A helix glutamate, hydrogen bonded by a run of consecutive nanobody residues, is the landmark of this site on an OB-fold nucleic acid binding domain-containing protein from a Deltaproteobacteria bacterium.

The target: MARFRLKGKVVRFDKKSDKKLAMVVMKDSENQRHIPVWTPMFSDKVSLFEFLEAWENNTQVQVEGWLNIQPDGRIMLRAYRVDIESHFPHFVD

The starting nanobody: QVQLQESGGGLVQPGGSLRLSCAASGSLSGFILAGWYRQAPGKQREQVATILRKGSAFYADSVKGRFTISRDNAKNTVYLQMNSLKPEDTAVYYCNAEFLPSRSKYYDSWGQGTQVTVSS

Modelled complex:
């Protein structure tokens, strides 16, 4: 199963009512592209609330997740882990 | 669980203003986010405005510059100030707040809605 890693800042979110997933738009720190990432509202390793906390504190996050191919052929990025970069000087692969 | 009740809806002419209130039955000090959604007939419910724990706010593009979300923790109330109202703002407006009262428990609460009608 294909995975992705993304480092950047949250610039927008969209929480649909009655959905268990929210969409977070991230600005990639390397190329400034706006990339939609889907997250569970709450799970044991990732939630919308970590993304929103980082947004409110103007801090970067590192996101890991799965590339999911939808029935219509579009690629959906779905997070399974988020780490907030507060005062840590580097990430380790 | 905290219960939410909206008030302040009504009929207003285009260009007018309304202030919606969302009163909580308990403390809002534990919320993660609170906000307003709206639903027009035949459409999906959409996010209007959200306020975070530290006071940062997010708005739908269609309402930016016209609507302001705020809260008063002493009164356990979230407000939506709606200025320069347009017929497109006609909808039932719902208050929502999301809570994590313990590390293993998440829930949200919804109000029952208040009607806003913008018409000549």

That glutamate is target E56, held by the binder's CDR2 loop, while CDR3 lies against target F42 and F49. Numbering is sequential along each chain, with no antibody scheme. Every replacement is in the binder and is made on the baseline, the best design so far. The structures are computer predictions, and each effect is calculated from their interfaces rather than measured.

## Histidine and arginine

What does S56->H + Y106->R do? The predicted effect is negative. In the baseline, binder S56 hydrogen bonds to target E56, and binder Y106 rests against target F42 and F49. The variant has no reliable pose. Arginine may suit that aromatic patch poorly, but either replacement could be responsible.

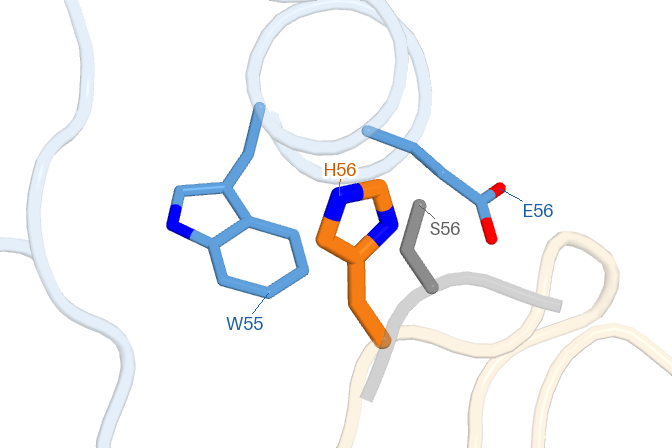
S56->H beside target W55 and E56, with the old side chain gray, the new one orange and target residues blue. Here and below, any dashes link polar atoms that lie close in one sampled model; a bond that most other predictions lack is treated as absent in the text.

## Rings at 56 and 106

How does S56->Y + Y106->F fare? It underperforms in silico and cannot be placed with confidence. Phenylalanine keeps the ring that meets target F42 and F49, so suspicion falls on the bulky tyrosine beside target E56, although the hydroxyl lost from binder 106 could matter too.

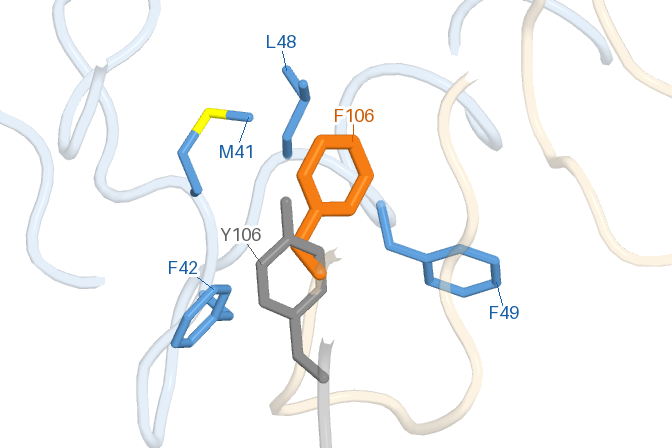
Y106->F with target M41, F42, L48 and F49.

## Glutamate and methionine in CDR2

And L52->E + A57->M? This pair is computed to be unfavorable. Binder L52 nestles against the target's own L52, W55 and E56, while binder A57 has no consistent contact. No dependable pose emerges, but an acid between hydrophobic groups and another acid is a plausible mismatch.

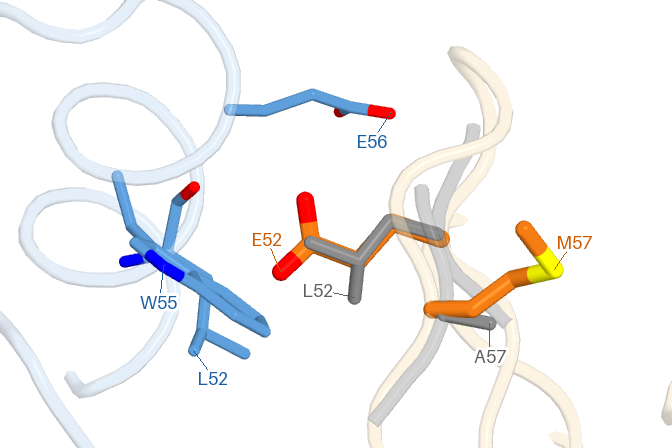
L52->E + A57->M overlaid on the baseline pose, with target L52, W55 and E56.

## The acids of CDR3

What follows from E98->Q + D108->E? Predicted affinity decreases, and the pose becomes uncertain. Binder E98 forms a salt bridge with target K15 that neutral glutamine cannot reproduce. Since binder D108 has no regular partner on the target, the missing charge is the likelier cause.

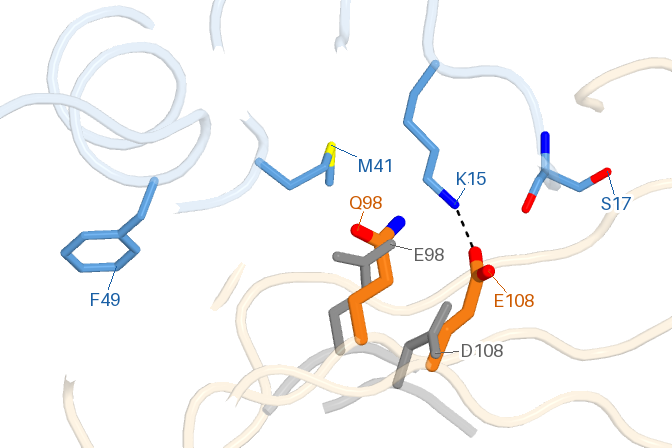
E98->Q + D108->E with target K15, S17, M41 and F49.

## Rings at 54 and 56

What about K54->H + S56->Y? It is predicted to be deleterious. Both original CDR2 residues hydrogen bond to target E56, and binder K54 also reaches target N57. Two rings may crowd this turn, though the variant offers no trustworthy pose to check.

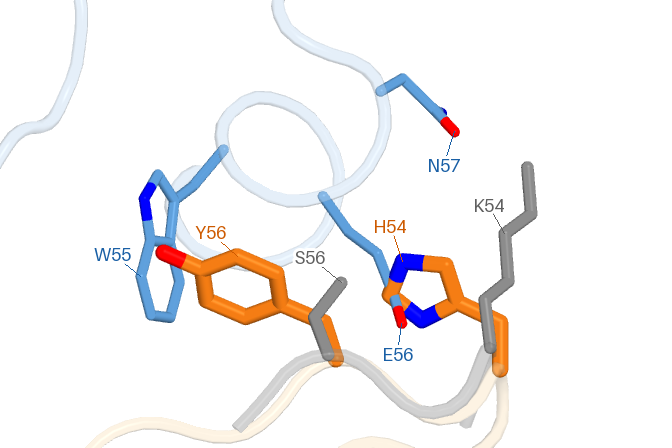
K54->H + S56->Y superimposed on the baseline pose, with target W55, E56 and N57.

## Leucine and asparagine

How does I32->L + S56->N compare? It is predicted to be neutral, so the baseline stays. In CDR1, L32 keeps target F49 and adds target L52. Binder N56 touches target E56 without serine's hydrogen bonds, while the backbone of binder R53 now bonds to that glutamate. Gains and losses appear to cancel.

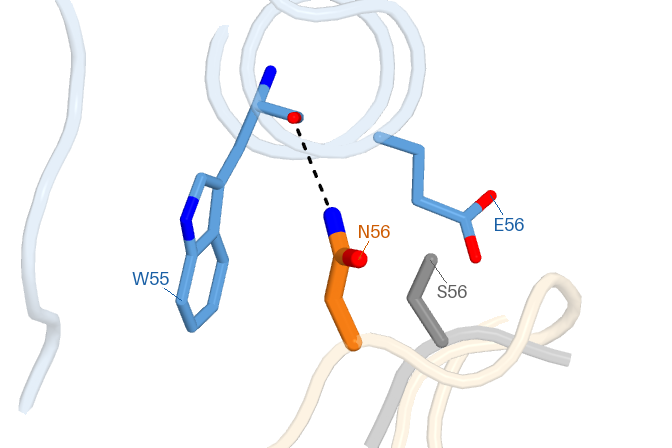
S56->N next to target W55 and E56.

## Positions 55 and 103

What happens with G55->H + R103->T? The variant underperforms in silico, with no clear pose. Binder G55 bonds through its backbone to target E56, whereas R103 in CDR3 only grazes target F42. The CDR2 turn may need glycine's flexibility, but this pair cannot establish that.

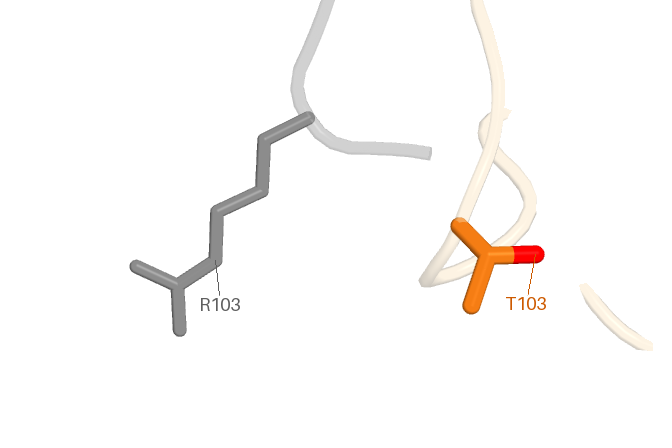
R103->T overlaid on the baseline pose, with no target residue near enough to draw.

## Asparagine and threonine in CDR2

Where does S56->N + F58->T lead? Predicted affinity increases, and both replacements enter the baseline. Binder T58 keeps phenylalanine's contacts with target R12 and F13, gives up target W55, and adds a hydrogen bond to the F13 backbone. Binder N56 moves from target E56 to W55.

Elsewhere, binder R53 gains a salt bridge and backbone hydrogen bond to target E56, binder I32 reaches target L52, and binder Y37 loses its bond to target K15. Threonine's hydroxyl plausibly suits the target's accessible strand backbone, though its contribution is not isolated.

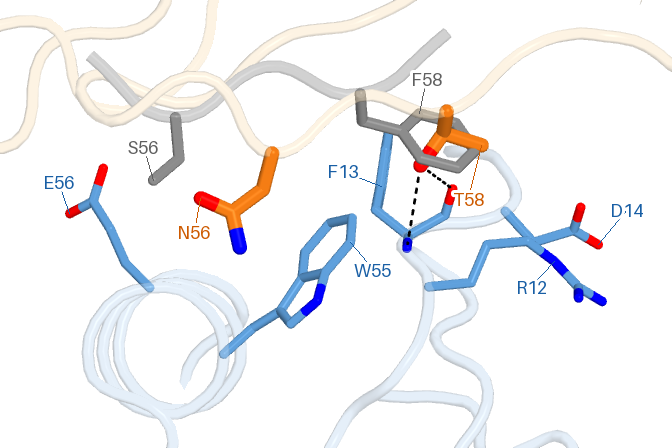
S56->N + F58->T with target R12, F13, D14, W55 and E56.

## Tyrosine and proline

What does K54->Y + R103->P bring? The predicted effect is strongly negative, and no reliable pose remains. In this baseline, binder R103 bonds to the backbone of target K45 and pairs with target E50. Proline can do neither and restricts the loop, while tyrosine may disturb binder K54's hold on target E56 and N57.

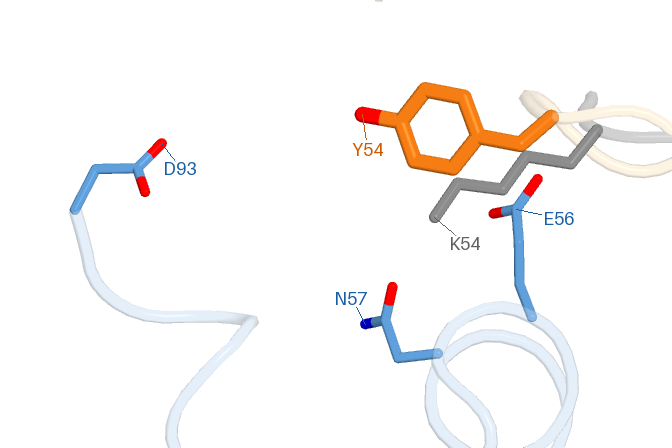
K54->Y with target E56, N57 and D93.

## Leucine and methionine in CDR2

How about K54->L + N56->M? Predicted affinity is essentially unchanged, and neither is kept. Binder L54 retains target E56 but loses N57, while binder M56 touches target W55 and E56, bonding to the latter through its backbone. Other gains, including binder Y106 against target F49, seem offset by losses such as binder R53's salt bridge to target E56.

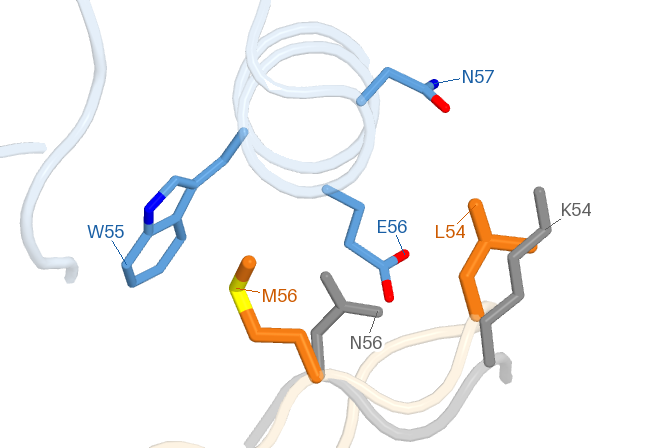
K54->L + N56->M with target W55, E56 and N57, the old binder overlaid on the new pose.

## Asparagine and arginine in CDR2

What comes of L52->N + N56->R? It is computed to be highly unfavorable and cannot be positioned confidently. Both original residues lean on target W55. As with glutamate earlier, a polar residue at binder 52 may sacrifice hydrophobic packing, and arginine's bulk and charge could add to the cost.

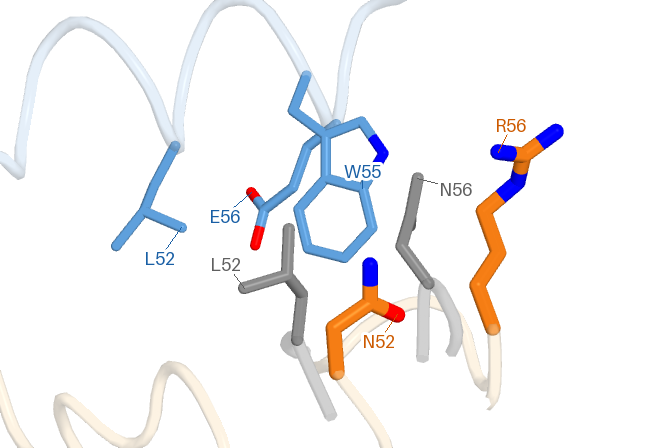
L52->N + N56->R beside target L52, W55 and E56.

## Positions 50 and 52

How does T50->Y + L52->I turn out? The predicted effect is probably negative. Both CDR2 positions keep their partners: target F13 for Y50, and target L52, W55 and E56 for I52. Binder framework residues Y37 and Q47 gain bonds to the target backbone, but binder R53 and K54 lose their backbone bonds to target E56, which may matter more.

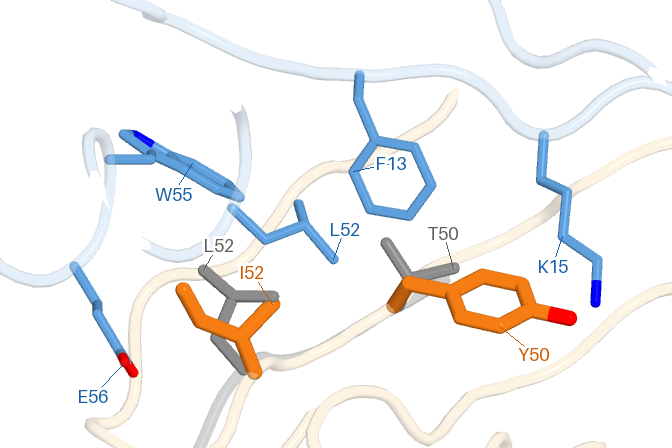
T50->Y + L52->I with target F13, K15, L52, W55 and E56.

## Positions 52 and 98

And L52->I + E98->Y? Predicted affinity decreases. Binder I52 keeps target W55 and E56 but loses target L52. Binder E98, paired with target K16 in this baseline, gives way to a tyrosine that hydrogen bonds to target K15 and touches M41. Those contacts may not repay the lost salt bridge and packing.

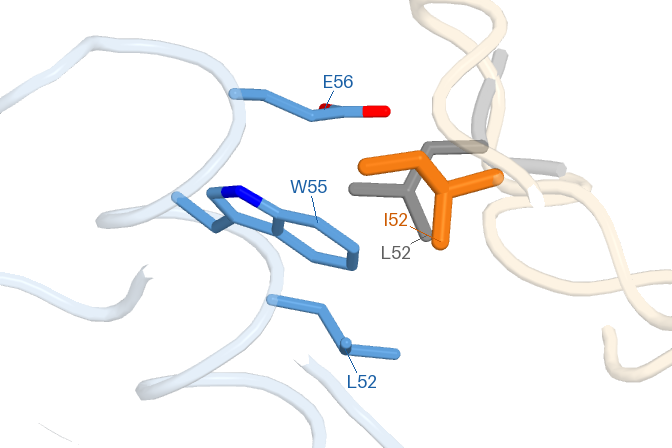
L52->I with target L52, W55 and E56.

## Two phenylalanines

What is the effect of F31->Y + F99->R? The variant outperforms in silico and becomes the baseline. Neither position, in CDR1 and CDR3 respectively, consistently touches the target before or after. Binder R103 gains packing against target D44 and V46, while binder K54 loses its backbone bond to target E56. Direct contacts do not explain the result, which may reflect loop shape.

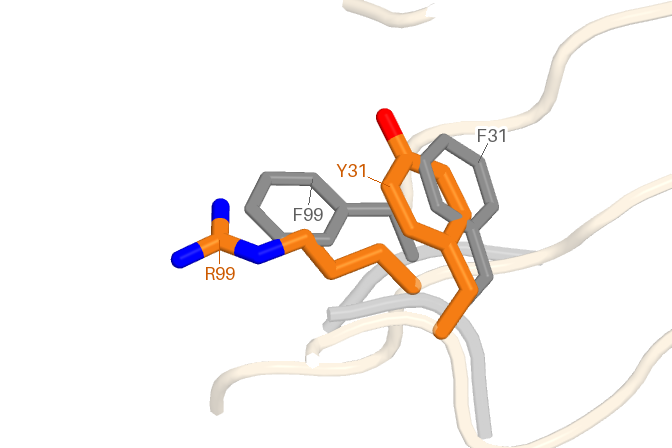
F31->Y + F99->R, with no target residue close enough to show.

## Tyrosine and glutamine

How does K54->Y + R103->Q fare? It is predicted to be strongly deleterious. Binder Y54 holds target E56 but loses N57. Binder Q103 gives up arginine's whole network, including bonds to the target backbone at D44 and K45 and the salt bridge to target E50. The binder shifts, and its E98 no longer pairs with target K16. Losing arginine's reach and charge is a likely cause, though tyrosine may contribute.

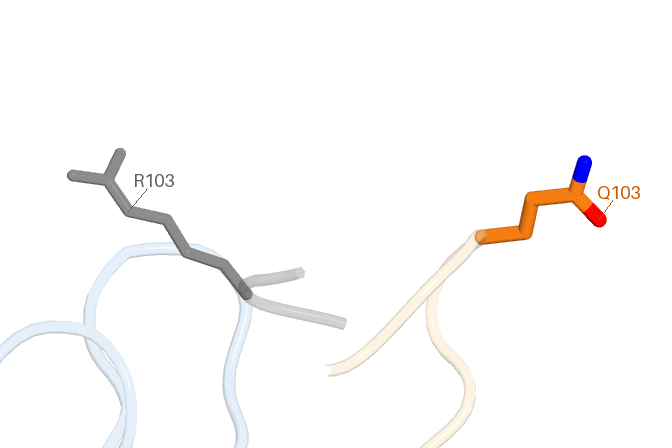
R103->Q, with the old binder overlaid on the new pose and no target residue within drawing range.

## Leucine and valine in CDR1

What does I32->L + A34->V do? The pair is predicted to be beneficial and is kept. Binder L32 touches target F49, L52 and E53, just as isoleucine does, and binder 34 still has no lasting contact. Binder K54 regains its backbone bond to target E56, while binder R53 and R103 shed some packing. A subtle repositioning is possible, but the contacts give no clear explanation.

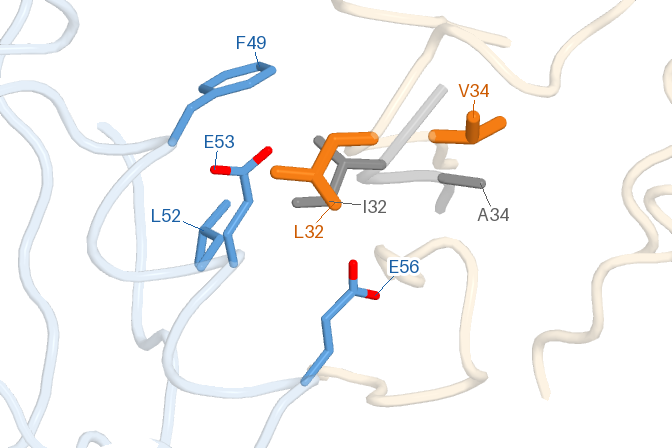
I32->L + A34->V with target F49, L52, E53 and E56.

## What the target wants

The best design carries I32->L + A34->V, F31->Y + F99->R and S56->N + F58->T. It far outperforms the start in silico, with moderate confidence in its predicted interface.

Its sequence: QVQLQESGGGLVQPGGSLRLSCAASGSLSGYLLVGWYRQAPGKQREQVATILRKGNATYADSVKGRFTISRDNAKNTVYLQMNSLKPEDTAVYYCNAERLPSRSKYYDSWGQGTQVTVSS

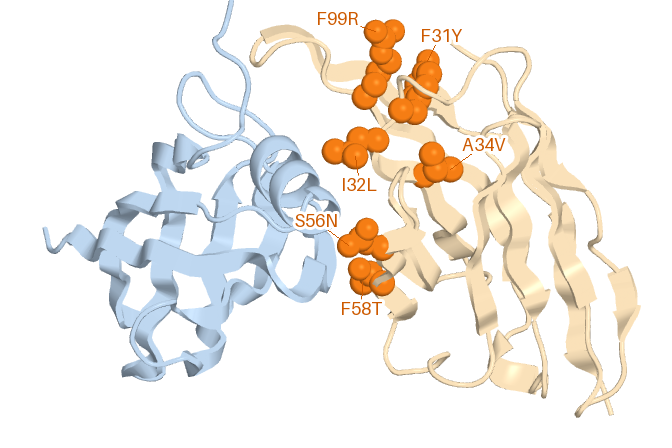
The final complex, with the target pale blue, the binder pale orange and side chains that differ from the start as orange spheres.

The predictions favor a hydrophobic center: binder leucines 32, 33 and 52 against the target helix bearing F49, L52 and W55, with binder L100 and Y106 covering target F42. Around it they favor complementary charges, pairing binder R53 with target E53 and E56, binder R103 with target E50, and binder E98 with a target lysine. The CDR2 backbone holds target E56, and a small hydroxyl side chain at binder 58 bonds to the backbone of target F13.

They disfavor polar residues at binder 52, rings at 54 or 56, and losing the charges at 98 or 103, while flexible leucine and methionine are tolerated at 54 and 56. Because every variant pairs two replacements, each single-position preference remains an inference.